Client: How can a small helical binder cover a site where oily side chains from strands, helices and loops lie among charged ones? The target is a DUF6985 domain-containing protein from Enterocloster clostridioformis, and the starting design is a 71-residue minibinder.

Target: MNSNEIEDMSITIKMFGRQYTISLIFRLRENAGSACITPEMVAAAKKFSENINVKIAEATTAIRHFYETEVKDRAEDGFCEYSKLCTSADLCKVVKPSRIYIDDVNDGNTSEVFLGFIFECSWNKDGFAIRYDSDGNIVGVGTAAIME

Starting design: QKLSERETAREISRLVFSILFALSKRGDPKAFLALFEELKEAVENSPNPPAYKEVKEVIQEFFEEFLKKNQ

Co-folded model of the target and the binder:
């Protein structure tokens, strides 16, 4: 899956005490999803954009929790670099936002729109992702594989 | 001038996101109208205008809702 196929919009967000420019992408698929942008994708994108600061705060909390529970104990010399993630801003040392996908799965009978907030991170070269349902609720946290 | 399917998807996607963020920030109605005119042209010039007609209509509805809430 190549994020460069349809890359069309960049926005600036504030996260982890910094500003980032990230890409917004409607993910269009020939076989497993929609080949064209659908009204449902647009509606999900609208809801997400209206609440983007809330979504950033929720994402920050989810990432901090994942780091504390799944990453910290596996890092070599955790006290050397990462033992002091005292604030949400400290997450900038280990993770940065990269892009947001608006995506769907469509099997001919049902259609499910979802979103993915994709991050580069220090603990996994394949990155990190948060998956949302079409209403903007977090339904998954893990590697980019959860977007499949 | 005619656009390929890929160029169409890219242009419409850019316009949709720009419009959605303009609405969410209570942007200038003039900026919305300019972007919406671009969206109408992109839909009309696409190789498959009916596929994007519903997207255009939904965007129109969102703007109409925005105007009602800000009167």
């Amino acid at each position: 899956m190549n994020s460069n196929e349809i890359e069309d919009m960049s926005i600036t967000i504030k996260m982890f005490g910094r500003q980032y420019t990230i890409s917004l992408i409607f993910r269009l698929r020939e076989n497993a999803g929609s080949a064209c942008i659908t009204p449902e994708m647009v509606a999900a994108a609208k809801k997400f954009s209206e609440n983007i600061n809330v979504k950033i705060a929720e994402a920050t909390t989810a990432i901090r929790h994942f780091y504390e529970t799944e990453v910290k104990d596996r890092a070599e010399d955790g006290f050397c670099e990462y033992s002091k993630l005292c604030t949400s801003a400290d997450l900038c040392k280990v993770v940065k936002p990269s892009r947001i996908y608006i995506d769907d799965v469509n099997d001919g009978n049902t259609s499910e729109v979802f979103l993915g907030f994709i991050f580069e991170c220090s603990w996994n070269k394949d990155g990190f992702a948060i998956r949302y349902d079409s209403d903007g609720n977090i339904v998954g946290v893990g590697t980019a594989a959860i977007m499949e | 001038q005619k656009l390929s399917e890929r160029e169409t998807a890219r242009e419409i996607s850019r316009l949709v996101f720009s419009i959605l963020f303009a609405l969410s920030k209570r942007g200038d109605p003039k900026a919305f109208l300019a972007l919406f005119e671009e969206l109408k042209e992109a839909v009309e010039n696409s190789p498959n205008p009916p596929a994007y007609k519903e997207v255009k209509e939904v965007i129109q509805e969102f703007f109409e809702e925005f105007l009602k809430k800000n009167q």

Consultant: Burying nonpolar surface generally favors binding, provided shapes match and charges keep water or a partner. Here the binder's first and third helices face the site. All structures and outcomes that follow are computed, and none has been measured.

Client: The first trial changes binder Val16 to Ile, in the first helix, where valine rests on target Phe26 and Val42. True or false: predicted binding weakens.

Consultant: True, and greatly. No reliable bound arrangement emerges, perhaps because the space cannot take another methyl group. The starting sequence remains the working design.

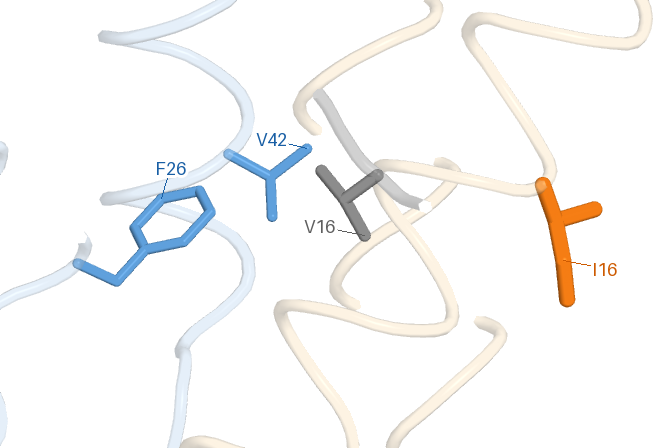
Val16 to Ile, overlaid on the earlier pose by target Phe26 and Val42, with the old side chain gray, the new orange and target residues blue. Throughout, dashed lines are the polar contacts of just the one model drawn; the discussion ignores those that don't recur across predictions.

Client: Suppose binder Val55 becomes Ile. It sits in the third helix against target Ile37, Thr38, Pro39 and Val42. Is the binder predicted to be poorer?

Consultant: Yes, far poorer, so valine stays. Isoleucine touches the same residues, but contacts shift elsewhere, with binder Ile59 losing target Val42. The extra bulk may displace the helix.

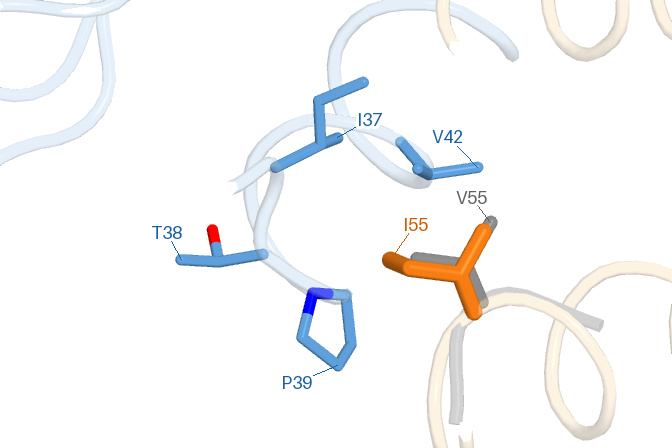
Val55 to Ile beside target Ile37, Thr38, Pro39 and Val42.

Client: Binder Gly27, in a loop, has no steady target contact. My claim is that Gly27 to Glu leaves predicted binding about equal.

Consultant: False; the variant is predicted to bind better and becomes the working design. Glutamate makes no steady contact either. Elsewhere, binder Val58 gains target Pro39 and binder Ser13 loses target Asp8, but these shifts do not clearly explain the improvement.

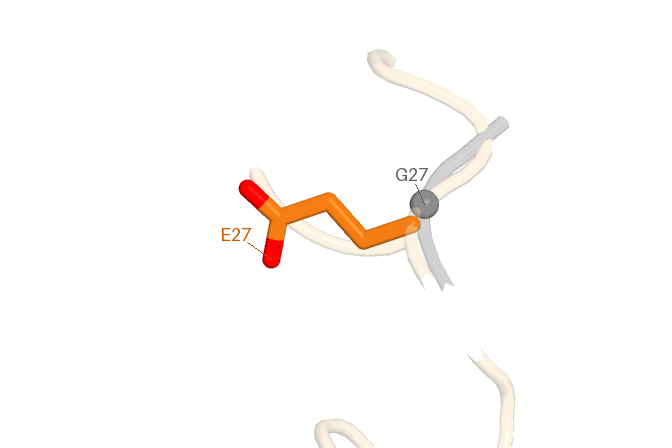
Gly27 to Glu, with no target residue near enough to draw.

Client: Is Ser24 to Val likely to hurt? This first-helix serine only grazes target Ser49 and Glu50.

Consultant: Yes, the predicted loss is large, and the change is dropped. The model finds no dependable complex, and serine's faint contacts do not explain why.

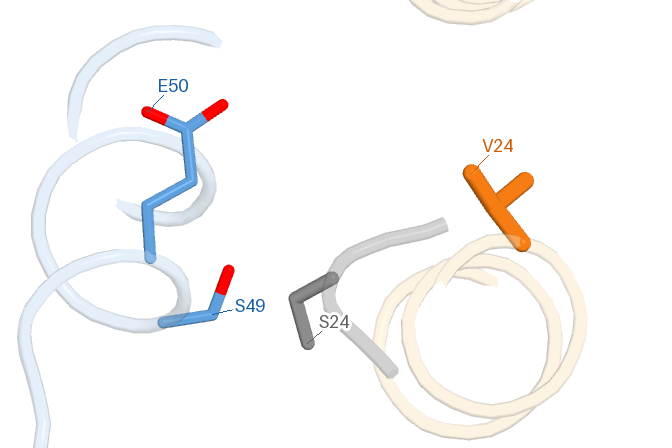
Ser24 to Val, overlaid on the earlier pose near target Ser49 and Glu50.

Client: Next come Phe21 to Asn and Phe62 to Asp. Binder Phe21 lies against target Ile11, Leu24 and Ser49, and binder Phe62 against target Ala43 and Lys46. True or false: modelled binding weakens.

Consultant: True, severely, and both rings stay. The binder has no clear placement. Small polar groups probably cannot replace that nonpolar cover, though the two effects cannot be separated.

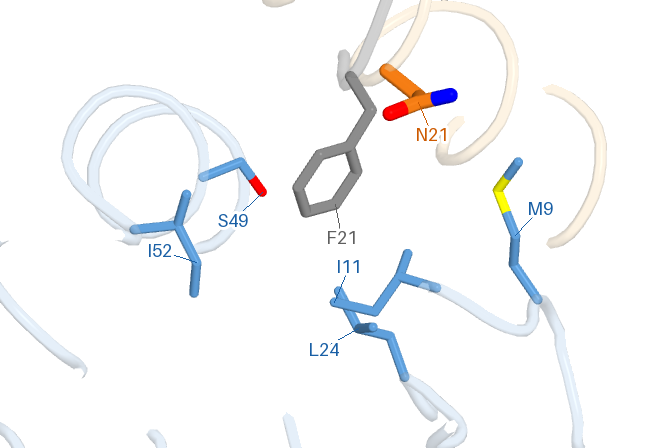
Phe21 to Asn amid target Met9, Ile11, Leu24, Ser49 and Ile52.

Client: Suppose the working design carries Glu54 to Lys, where the third helix meets target Pro39. Would its predicted binding be poorer?

Consultant: Yes, poorer, so it is set aside in this trial. Lysine still touches target Pro39. The charge reverses, but the contacts offer no explanation.

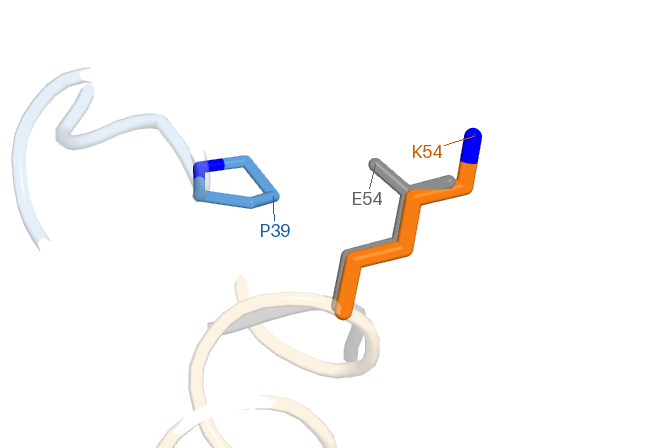
Glu54 to Lys beside target Pro39.

Client: Binder Ser13 leans on target Phe26 from the first helix. I claim Ser13 to Pro binds about equally in the model.

Consultant: False; predicted binding is far worse, and serine stays. No convincing complex forms. Proline lacks the backbone hydrogen that a helix needs, so it probably distorts this one.

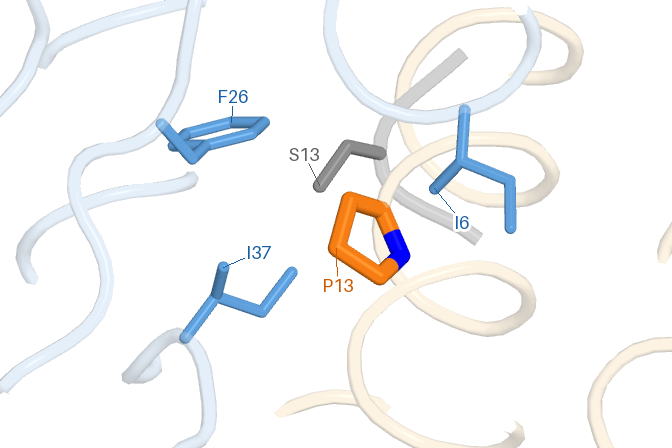
Ser13 to Pro near target Ile6, Phe26 and Ile37.

Client: Are Phe21 to Ala and Glu37 to Lys likely to hurt? The ring contacts target Ile11, Leu24 and Ser49, while binder Glu37, in the second helix, has no steady partner.

Consultant: Yes, the predicted harm is large, and neither is kept. Alanine only brushes target Met9, the lysine finds no partner, and binder Val55 loses target Ile37 and Val42. The missing ring is the likelier cause, though it is not tested alone.

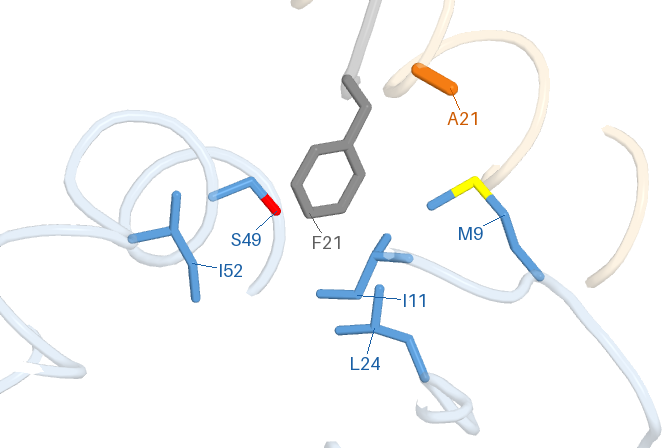
Phe21 to Ala amid target Met9, Ile11, Leu24, Ser49 and Ile52.

Client: Now Arg10 to Trp, Ser18 to Met, Tyr52 to Val and Glu54 to Val. Binder Arg10 touches target Ile6 and forms a salt bridge with target Asp8. The others, in order, graze target Met9, touch target Cys36 and touch target Pro39. True or false: computed binding weakens.

Consultant: True, by a wide margin, and all are discarded. The placement becomes uncertain. Losing the salt bridge or the tyrosine ring could contribute, but no single change can be blamed.

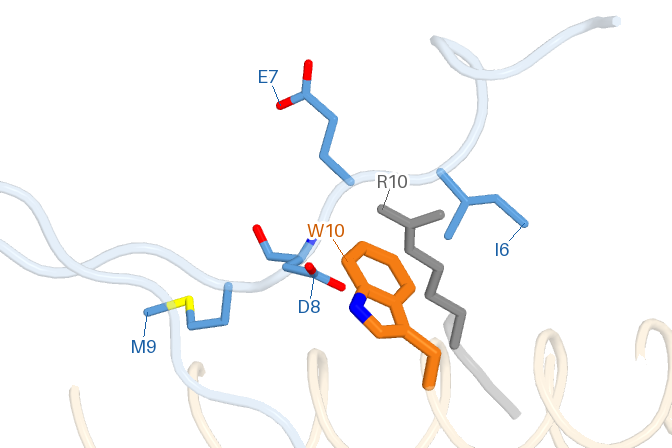
Arg10 to Trp, overlaid on the earlier pose by target Ile6, Glu7, Asp8 and Met9.

Client: Suppose the first helix carries Glu7 to Arg and Arg10 to Tyr. Binder Glu7 has no steady contact, and Arg10 meets target Ile6 and Asp8. Is poorer binding expected?

Consultant: Yes, it is predicted to be poorer, and the pair is dropped. The new arginine hydrogen-bonds to the backbone of target Ser3 and touches target Ile6, while tyrosine meets target Ile6 and Leu28. These gains may not repay losing the salt bridge and binder Phe62's contact with target Ala43.

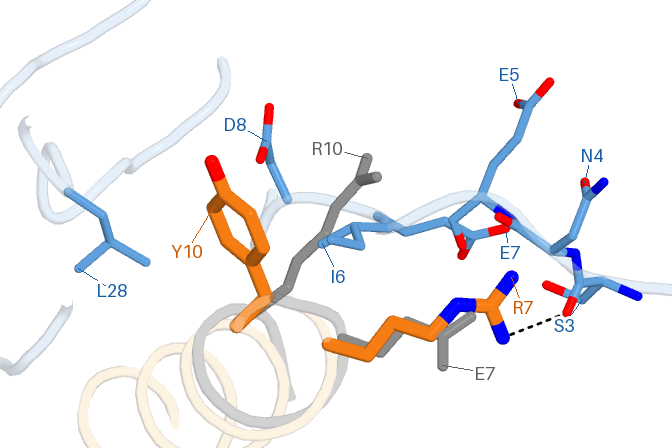
Arg10 to Tyr and Glu7 to Arg near target Ser3, Ile6, Asp8 and Leu28.

Client: Take Arg10 to Met, Ser13 to Gly, Glu54 to Ala and Val55 to Phe. The old residues contact, respectively, target Ile6 and Asp8, Phe26, Pro39, and Ile37 through Pro39 plus Val42. I claim predicted binding stays level.

Consultant: False; it is predicted to be much worse, with no trustworthy complex, so none is kept. Crowding by phenylalanine would fit the earlier isoleucine result, but glycine may also loosen the helix, and methionine cannot form the salt bridge.

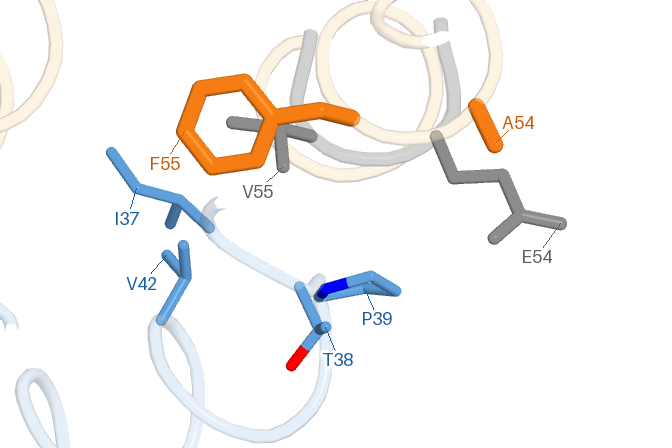
Val55 to Phe and Glu54 to Ala, overlaid on the earlier pose by target Ile37, Thr38, Pro39 and Val42.

Client: Are Ala9 to Leu, Leu20 to Ile, Glu54 to Lys and Ile59 to Leu likely to hurt together? Binder Ala9 grazes target Leu28 and Ile37, and Leu20 rests on target Val42, Ala45 and Lys46. Binder Glu54 touches target Pro39, and Ile59 scarcely reaches target Val42.

Consultant: No, they are predicted to help, and all four enter the working design. Binder Leu9 now sits against target Leu28, and Leu59 against target Val42. Binder Ile20 retains target Ala45 and Lys46, and Lys54 retains target Pro39. Better nonpolar fit may be responsible, but the credit belongs to the set, especially as the lysine alone fared worse.

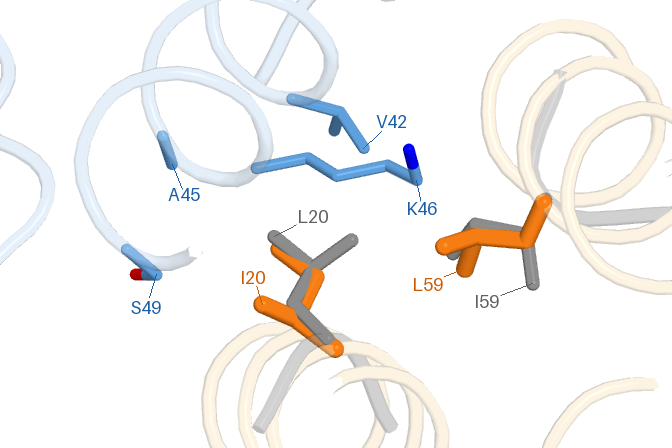
Leu20 to Ile and Ile59 to Leu near target Val42, Ala45, Lys46 and Ser49.

Client: Next are Glu7 to Asn, Glu11 to Met, Ile20 to Ser and Phe62 to Leu. Neither glutamate has a steady contact. Binder Ile20 covers target Ala45 and Lys46, and Phe62 covers target Ala43 and Lys46. True or false: predicted binding weakens.

Consultant: True, sharply, and the set is rejected. The asparagine and methionine find no steady partners. Serine and leucine keep only target Lys46, and binder Val55 and Leu59 lose target Val42. The smaller side chains probably leave this target helix poorly covered.

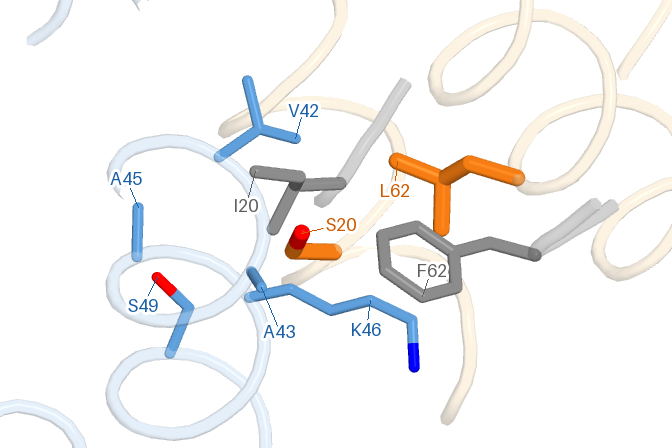
Ile20 to Ser and Phe62 to Leu near target Val42, Ala43, Ala45 and Lys46.

Client: Suppose Thr8 to Glu accompanies Ser24 to Val. Binder Thr8 has no steady contact, and Ser24 still only grazes target Ser49 and Glu50. Is the binder predicted to be poorer?

Consultant: No, better, and this becomes the working design. Valine settles against both target residues, while Glu8 has no steady partner. Binder Asn48 gains target Cys36, and binder Tyr52 hydrogen-bonds to the backbone of target Ile37, though contacts with target Phe26 and Ala45 are lost. Valine alone fared badly before, so its effect seems to depend on Glu8, the intervening changes, or both.

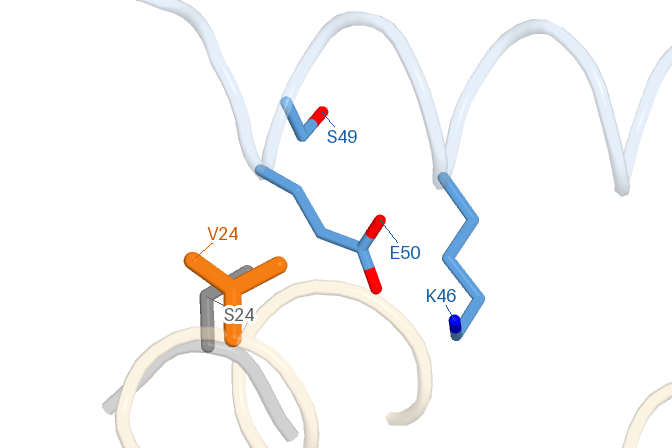
Ser24 to Val beside target Lys46, Ser49 and Glu50.

Client: Binder Lys54 now skims target Pro39, and Phe62 rests on target Ala43 and Lys46. I claim Lys54 to Tyr with Phe62 to Glu leaves modelled binding about equal.

Consultant: False; predicted binding is far worse, without a reliable complex, and both are dropped. Glutamate might seem to suit target Lys46, but the ring probably uses that lysine's nonpolar stem. The tyrosine could also contribute.

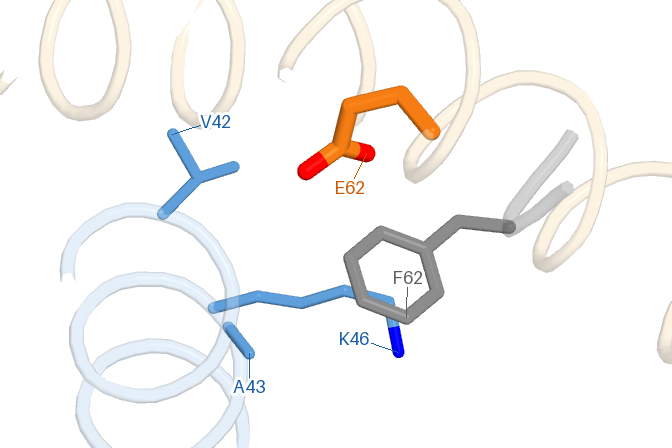
Phe62 to Glu, overlaid on the earlier pose by target Val42, Ala43 and Lys46.

Client: Are Arg10 to Glu, Phe17 to Lys, Phe21 to Pro and Tyr52 to Trp likely to hurt? Binder Arg10 now grazes target Ile6 and Glu7. Binder Phe17 contacts target Met9, Leu24, Phe26 and Ile102; Phe21 contacts target Met9, Ile11 and Leu24; and Tyr52 holds target Cys36 and Ile37.

Consultant: Yes, heavily in the prediction, so none stays. No credible pose remains. A charge in an oily pocket and a proline within a helix are both plausible causes.

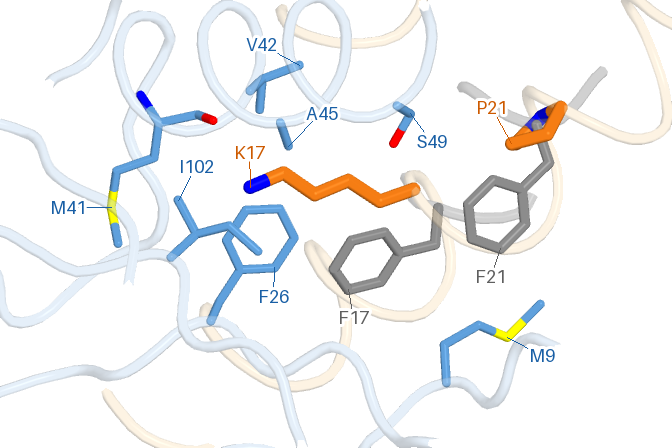
Phe17 to Lys and Phe21 to Pro, overlaid on the earlier pose by target Met9, Phe26 and Ile102.

Client: Consider Ser18 to Thr, where serine brushes target Met9, with Phe62 to His, where the ring meets target Ala43 and Lys46. True or false: predicted binding weakens.

Consultant: True, greatly, and neither is kept. Threonine still just brushes target Met9. Histidine keeps target Lys46 but loses Ala43, and binder Val16 and Val58 lose target Val42. The smaller, more polar ring is the likelier cause, though it is not isolated.

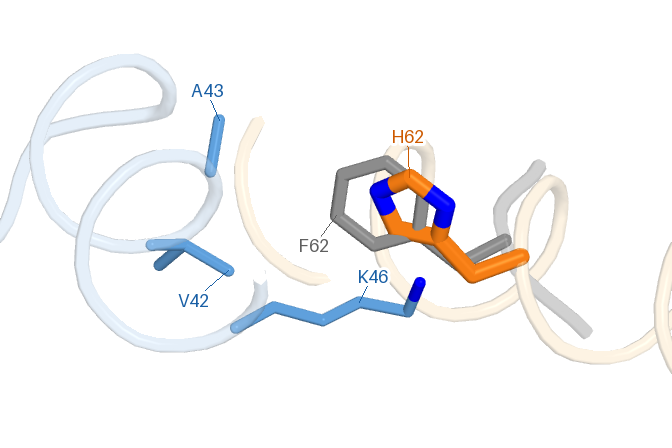
Phe62 to His beside target Val42, Ala43 and Lys46.

Client: Suppose binder Leu9, now against target Ile6, becomes Phe. Would predicted binding be poorer?

Consultant: Yes, far poorer, so leucine stays. The ring reaches target Phe26, Arg27, Leu28, Cys36 and Ile37. However, binder Tyr52 loses its hydrogen bond, Asn48 loses target Cys36, and Val58 loses target Val42. The ring may make room for itself by pushing the binder off that target loop.

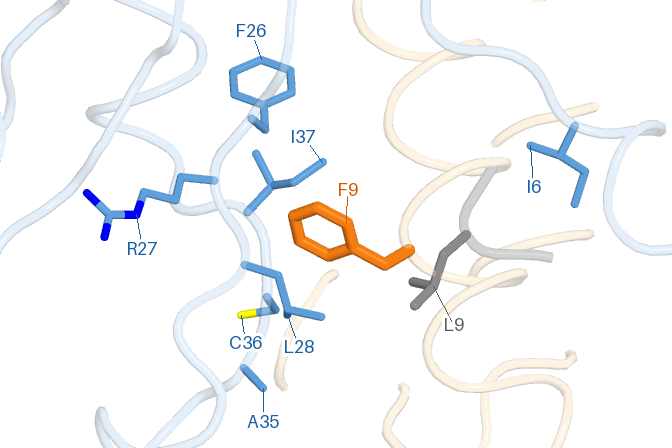
Leu9 to Phe among target Ile6, Phe26, Arg27, Leu28, Cys36 and Ile37.

Client: Which design comes out best overall?

Consultant: The working design, which carries Thr8 to Glu, Ala9 to Leu, Leu20 to Ile, Ser24 to Val, Gly27 to Glu, Glu54 to Lys and Ile59 to Leu. It is predicted to bind far better than the start, with a confidently modelled interface.

Final design: QKLSEREELREISRLVFSIIFALVKREDPKAFLALFEELKEAVENSPNPPAYKKVKEVLQEFFEEFLKKNQ

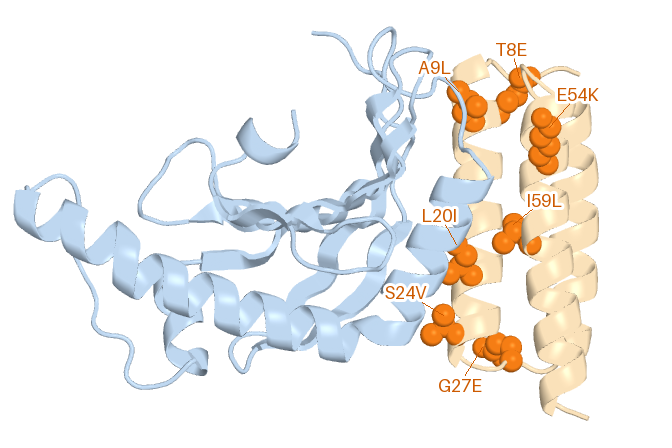
The whole final complex, with the target pale blue, the binder pale orange and side chains differing from the start as orange spheres.

Client: What does this target want from a binder?

Consultant: The predictions favor closely fitted nonpolar side chains. Binder Phe17 and Phe21 cover the strands around target Met9 and Leu24, and Phe62 covers target Ala43 and Lys46, although these rings are only ever replaced alongside other changes. Valine suits binder positions 16 and 55 beside target Val42, where even isoleucine does badly.

Around them, the favored design has aliphatic side chains at binder positions 9, 20, 24 and 59, adopted in combinations. Binder Tyr52 and Arg6 hydrogen-bond to the backbones of target Ile37 and Glu5, respectively, and Glu27 helps without steady contact.

The predictions argue against proline in the first helix, small or polar replacements for the interface rings, and extra bulk at binder positions 16 and 55 or a ring at 9. More contacts need not improve predicted binding, and a change that fares badly in one sequence can belong to a better design in another.